The target was a bacterial AAA domain-containing protein.

Target sequence: MLVITTLNLKGGSSKTTSAAFIAHALHESGLKVLAVDADGENESLLQWGSLGEWPFPVIGMAVPNLHRQLPGIANGKYDAVVIDTPPMKEQRSIVLSAARLATHVVCPMAPTPMEYNRLPAVRQLLVEVTELRDGDAPIFAVLFTRTVANAASTEGYREAVAEEGDLVLKPTVGRLERYAQAFGLPIENALNSAYGDAVSELLDLEVQKEIA

Starting minibinder sequence: GDLDEDIQKLYEAVEELLKESDDDDDDDAGKYLYSLYLTVQNILQQAQRNKIDPEEALDLVIAAVKAFIAEYADDDDDRLERLRKVLEEVERDR

Folding the sequences together gives this model.
């Protein structure tokens, strides 16, 4: 069972949009999906699931022991779980729990100085995740979002993140009205988007890890 | 019981508990209660629209209610006692 957790230090990082489009891309690929809103303060994924009339269930589970409770609900019933988390700065214990359960941790961010400076805090959380779980560490990947076409800074930050030892997913999610105006509307054709390409890469990384 | 009736009982119990909550309450239970209400409402709507199987819908609602109660498992909270009783009735009918 795939468990994909989206997380970042602060709000406004495209976590919820990324969770929504990743879940839709997985569903459109034929997987049975459960979406989980672990952000008890904002509840954006839950609200969007209702307003957008999503074709898979969305549940709220904003509790610090999510990693112990969710397997009993999801194991053997779903092919993939997508977890949207609160900002780490606000509710770190919930984010840590969601990351402990994950097969993949995706950190959406813009390739900008402000958001690049948030990565050290995310890396520290992943160190704690590795210390607390019994199995292999989750696959960690940065997903560039809100990118400007042909900006040299995007490739500069890709190179900087890679030199620091982290994976940046090959697709970039552009700063587009499709994503900026998506909240509350049905999501269609997510598989034919940068998020679909990102999901394909995440699945390929899971296969490579399983073989090794 | 009827699966739709059991989901409806849990929805009404959560809604009643939410109506008894003070909107200015900084209690963590009050904040997560609204999230539980939205969860149960969404699942009920999805079952009514035939997007998910009614048994799957009931299992998800039961699990969401249990997770909420487990986080706030202080037996001194009278607000949770009615929700626990409805959950026990729904599980007994299964």
């Amino acid at each position: 069972m795939l468990v994909i957790t989206t997380l970042n230090l602060k709000g406004g990082s495209s976590k919820t949009t990324s969770a929504a489009f990743i879940a839709h891309a997985l569903h459109e690929s034929g997987l049975k999906v459960l979406a989980v809103d672990a952000d008890g303060e904002n509840e954006s994924l839950l609200q969007w699931g209702s307003l957008g009339e999503w074709p898979f269930p969305v549940i709220g589970m904003a509790v610090p022991n999510l990693h112990r409770q969710l397997p009993g609900i999801a194991n053997g019933k779903y092919d993939a779980v997508v977890i949207d988390t609160p900002p780490m700065k606000e509710q770190r214990s919930i984010v840590l729990s969601a990351a402990r359960l994950a097969t993949h941790v995706v950190c959406p961010m813009a390739p900008t100085p402000m958001e690049y400076n948030r990565l050290p805090a995310v890396r520290q959380l992943l160190v704690e995740v590795t210390e607390l779980r019994d199995g292999d560490a989750p696959i960690f990947a940065v997903l560039f979002t809100r990118t400007v076409a042909n900006a040299a800074s995007t490739e500069g930050y890709r190179e900087a993140v890679a030199e620091e030892g982290d994976l940046v997913l090959k697709p970039t999610v552009g700063r587009l009205e499709r994503y900026a105006q998506a909240f509350g509307l049905p999501i269609e054709n997510a598989l034919n988007s940068a998020y679909g390409d990102a999901v394909s890469e995440l699945l390929d990384l899971e296969v490579q890890k399983e073989i090794a | 019981g009827d699966l739709d009736e059991d989901i409806q009982k849990l929805y009404e119990a959560v809604e009643e508990l939410l109506k008894e909550s003070d909107d200015d309450d900084d209690d963590d239970a009050g904040k997560y209660l609204y999230s539980l209400y939205l969860t149960v409402q969404n699942i009920l709507q999805q079952a009514q629209r035939n997007k998910i199987d009614p048994e799957e819908a009931l299992d998800l609602v039961i699990a969401a209610v249990k997770a909420f109660i487990a986080e706030y498992a202080d037996d001194d909270d009278d607000r949770l006692e009615r929700l626990r009783k409805v959950l026990e009735e729904v599980e007994r009918d299964r």

All structures and binding outcomes described here were predicted computationally, and none has been measured.

With Tyr32Arg+Glu56Thr+Ala67Trp, predicted binding suffered greatly. In the starting design, binder Tyr32 lay against target Ala62, Glu56 paired with target Lys32 and Tyr78, and Ala67 grazed target Met61, Val63 and Gln69. The variant could not be placed reliably, so lost charge pairing and crowding by tryptophan remained only possible causes.

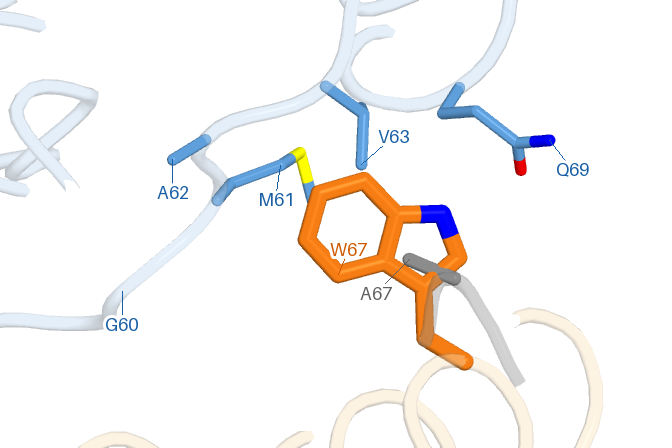
Ala67Trp near target Met61, Val63 and Gln69, with the old side chain gray, the new one orange and target residues blue. The close-ups each come from a single predicted structure, whose polar contacts are dashed; the discussion ignores those that don't recur across predictions.

In the presence of Lys51His, modelled binding appeared unaffected. Lys51, in a binder loop, had made no lasting contact, whereas histidine hydrogen-bonded to the backbone of target Trp54 and rested on Pro55. These additions were not enough to displace the starting design.

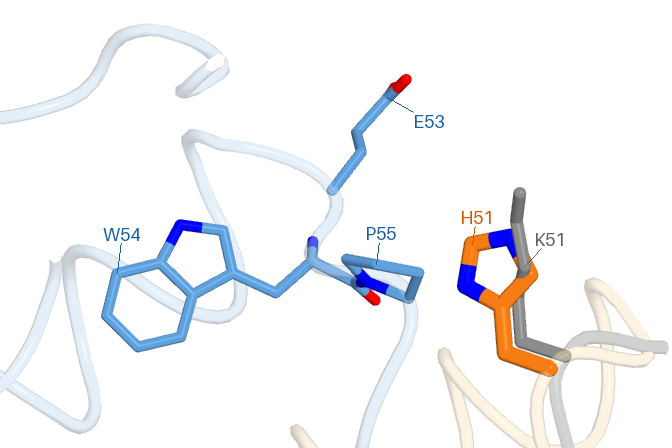
Lys51His beside target Glu53, Trp54 and Pro55.

In the model, Thr39Tyr left the binder far worse at binding. Thr39, on the binder's second helix, had packed against target Ile59 and hydrogen-bonded to the Gly60 backbone. No dependable pose emerged, suggesting that a large ring could not fit so close to this target strand.

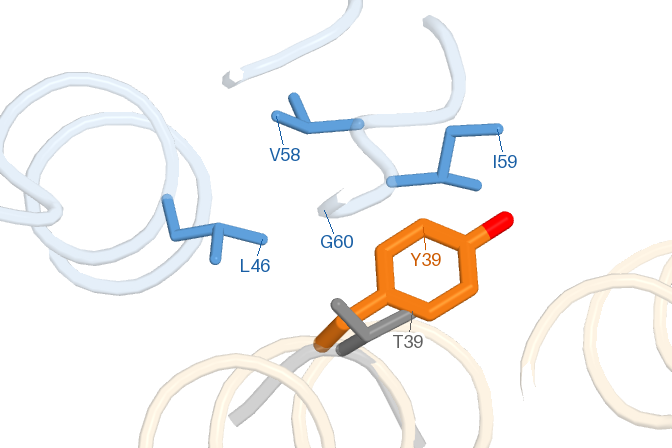
Thr39Tyr, overlaid on the earlier design's pose, near target Val58, Ile59 and Gly60.

The variant with Lys31Glu+Thr39Gln+Leu60Tyr was a much weaker predicted binder than the starting design. It reversed the charge that had paired with target Glu41, lengthened binder residue 39, and enlarged a leucine seated on target Pro57 and Ile59. Its placement was uncertain, and repulsion could not be separated from poor fit.

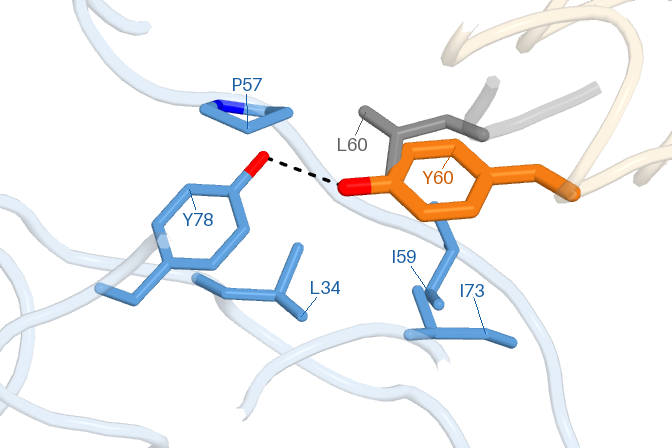
Leu60Tyr among target Leu34, Pro57, Ile59, Ile73 and Tyr78.

Tyr32His+Tyr34Glu+Glu71Asp was predicted to bind worse. Binder His32 still met target Ala62, but the shorter Asp71 kept only target Val63 and lost Pro64. Binder Glu34, like the tyrosine before it, just brushed target Glu43, now with a like charge. Binder Gln46 also lost its hydrogen bond to the target Phe56 backbone. No single cause was isolated.

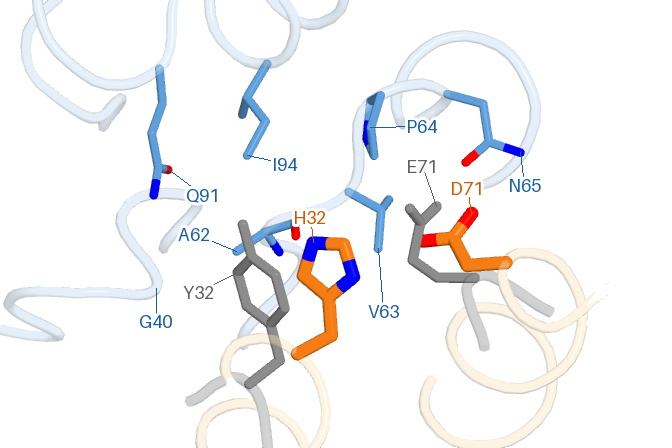
Tyr32His and Glu71Asp near target Ala62, Val63 and Pro64.

With Leu38Ile+Gln45Lys+Glu56Asp, predicted binding was essentially unchanged. Binder Ile38 preserved the packing on target Leu46, and Lys45 gave up only a faint contact with target Ser50. Binder Asp56 lost target Tyr78 but kept the salt bridge to Lys32. Retaining the chemistry at positions 38 and 56 may have sufficed, although new contacts elsewhere could have offset losses.

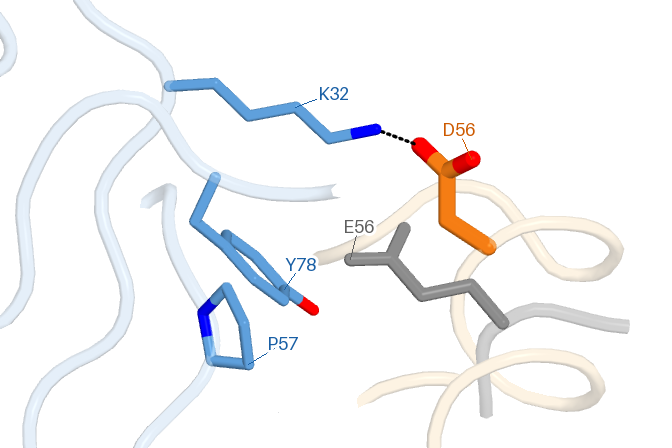
Glu56Asp near target Lys32, Pro57 and Tyr78.

In the presence of Leu33Ala+Leu38Asp+Asp78Glu, modelled binding was diminished. Binder positions 33 and 78 had no stable target contact before or after. Binder Asp38 abandoned target Leu46 and approached Glu43, trading hydrophobic packing for like-charge repulsion. This was the likeliest cause, though it was not tested alone.

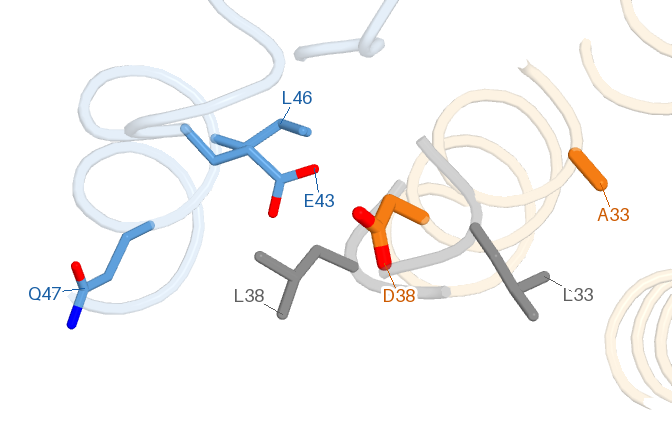
Leu38Asp and Leu33Ala, with target Glu43, Leu46 and Gln47.

In the model, Ala13Glu+Ser35Ile+Lys51His made the binder better at binding, and this variant became the best design so far. Binder Ser35 had formed a backbone hydrogen bond with target Glu43, whereas Ile35 covered target Gly40 and Gly60, whose lack of side chains allows close approach. Binder His51 again engaged target Trp54 and Pro55, while Glu13 stayed off the interface. Binder Asn42 and Gln46 gained packing on target Val58 and Phe56, respectively. Since His51 alone had been neutral, Ile35 was a plausible but unproven contributor.

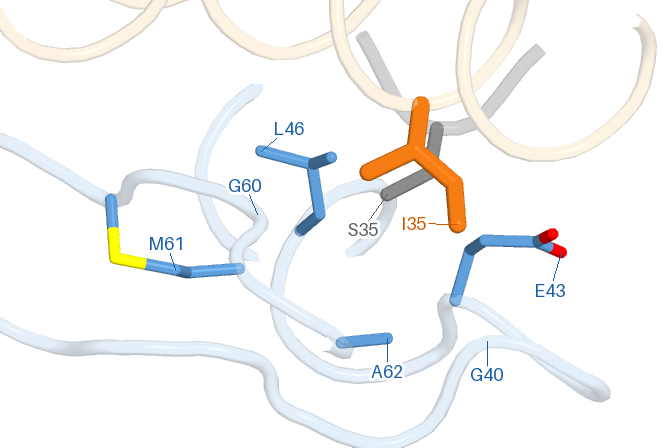
Ser35Ile near target Gly40, Glu43 and Gly60.

The variant with Leu38Lys was a far weaker predicted binder than the best design so far. Binder Leu38 had rested on target Glu43 and Leu46, but lysine scarcely reached Glu43 and formed no salt bridge. Binder Asn42 also lost target Ser50 and Val58. With either charge now associated with a loss, position 38 appeared to need a hydrophobic side chain.

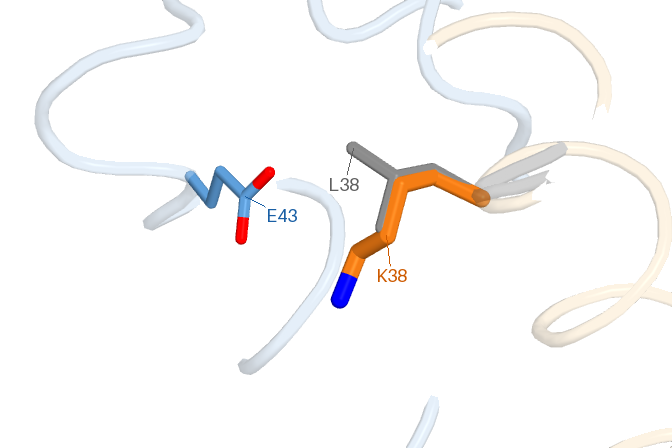
Leu38Lys near target Glu43, with the old binder overlaid on the new pose.

Gln45Lys+Arg49Asp+Glu56Ala was predicted to bind worse. It removed the binder's salt bridges from Arg49 to target Glu53 and from Glu56 to target Lys32, along with hydrogen bonds from Gln45 to target Ser50 and from Glu56 to target Tyr78. Binder His51 also let go of target Trp54. The replacements made little or no contact, so the loss may have been cumulative.

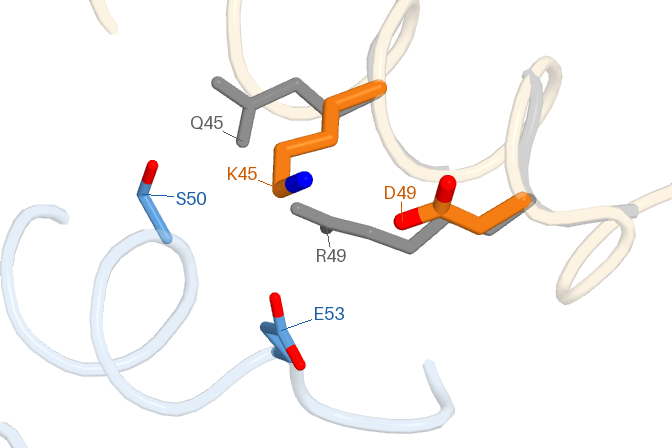
Gln45Lys and Arg49Asp near target Ser50 and Glu53.

With Ala63Phe, predicted binding improved, giving a new best design so far. Ala63, on the binder's third helix, had reached only target Ile73. Phenylalanine spanned target Ile59, Met61, Gln69, Leu70 and Ile73, and binder Leu60 gained contact with Ile73 too. The ring apparently filled a largely hydrophobic pocket that alanine had left vacant.

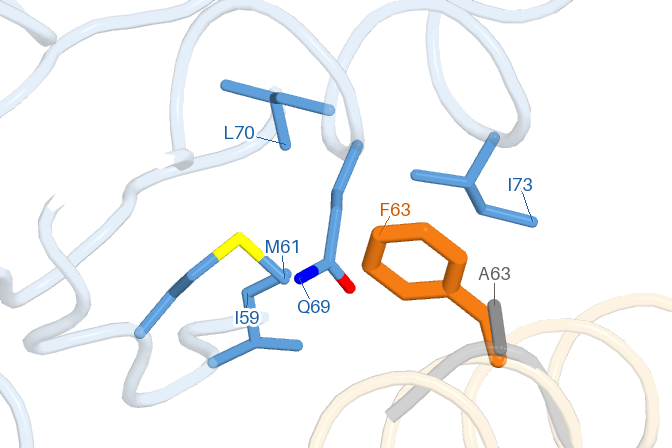
Ala63Phe among target Ile59, Met61, Gln69, Leu70 and Ile73.

In the presence of Glu56Phe, modelled binding was greatly diminished. The ring lay against target Lys77 and Tyr78, but could neither pair with Lys32 nor hydrogen-bond to Tyr78 as glutamate had. Given the earlier tolerance of aspartate, the negative charge was probably the more important loss.

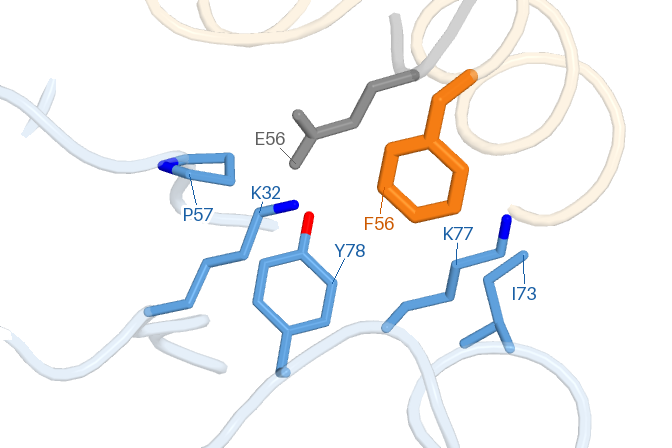
Glu56Phe near target Lys32, Lys77 and Tyr78.

In the model, Arg49Leu left the binder better at binding, and it was carried forward. Leucine kept arginine's packing on target Glu53 without the salt bridge. Binder Gln45 gained packing on Glu53 and lost a hydrogen bond to target Ser50. The salt bridge was evidently dispensable, but the contacts did not clearly explain the gain.

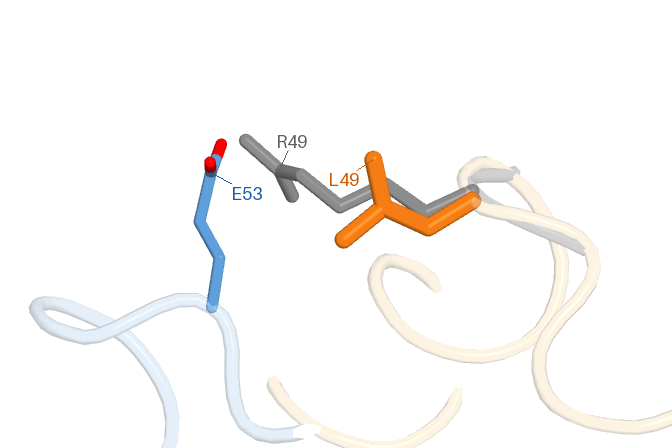
Arg49Leu beside target Glu53.

The variant with Ile35Lys was comparable in predicted binding to the best design so far, and was not retained. Lysine lost target Gly40 but still covered Gly60, added packing on Glu43 and Ala62, formed a salt bridge with Asp37, and hydrogen-bonded to the backbones of target Asp39 and Asn42. Meanwhile, binder Leu38 and Asn42 lost target Leu46, perhaps cancelling these gains.

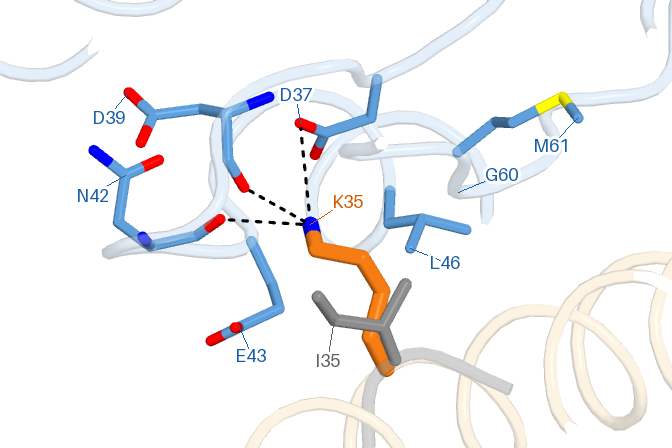
Ile35Lys near target Asp37, Asp39, Asn42, Glu43 and Gly60.

Tyr32His+Leu49Arg+Ala67Val made no difference to predicted binding, and was also set aside. Binder residue 32 remained marginal near target Ala62, Arg49 restored the salt bridge to target Glu53, and Val67 settled against target Met61, Val63 and Gln69. The valine's packing might have compensated for undoing Arg49Leu, but the effects were not separated.

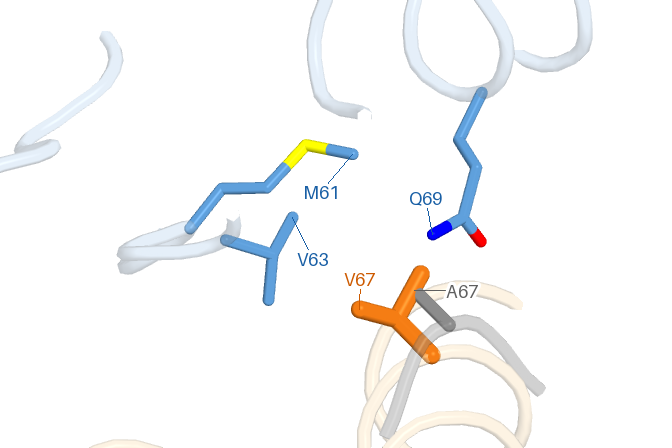
Ala67Val near target Met61, Val63 and Gln69.

With Ala64Leu, predicted binding fell sharply. Binder Ala64 had made no lasting target contact. Leucine reached target Ile59, but binder Asn42 lost its hydrogen bond to target Ser50 and its packing on Val58, and Gln45 lost its bond to the Ser50 backbone. Despite some replacement contacts, the added bulk may have unseated the neighboring binder helix.

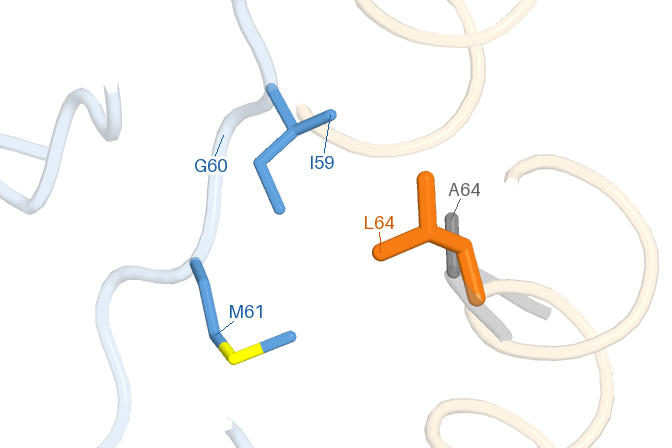
Ala64Leu near target Ile59, Gly60 and Met61.

The best design overall carried Ala13Glu+Ser35Ile+Arg49Leu+Lys51His+Ala63Phe. Its interface was modelled with confidence, and its predicted binding was far better than that of the starting design.

Final sequence: GDLDEDIQKLYEEVEELLKESDDDDDDDAGKYLYILYLTVQNILQQAQLNHIDPEEALDLVIFAVKAFIAEYADDDDDRLERLRKVLEEVERDR

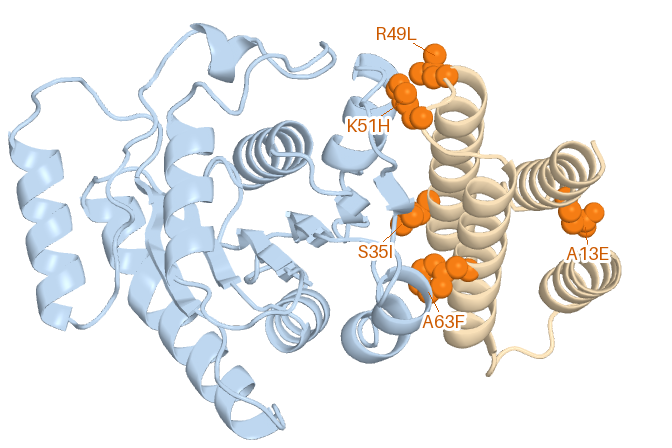
The final complex, with the target pale blue, the binder pale orange and side chains that differ from the start as orange spheres.

For this target, the predictions favored a hydrophobic center bordered by polar contacts. At the center, they favored phenylalanine at binder position 63 in the pocket around target Ile59, Met61 and Ile73, leucine or isoleucine at 38 near target Leu46, and a compact threonine at 39 against target Ile59 and Gly60. Binder Leu60 extended this packing, while Asn42, Gln45 and Gln46 hydrogen-bonded to target Ser50 and the backbone of Trp54, Phe56 and Val58.

At the border, the predictions favored an acidic residue at binder position 56 facing target Lys32, and binder Lys31 and Asp59 remained paired with target Glu41 and Lys77. Binder position 35 accepted isoleucine or lysine, and leucine outperformed arginine at 49. The changes to avoid were charge at binder position 38, loss of the acid at 56, and added bulk at 39 or 64, even where the new side chain itself gained a contact.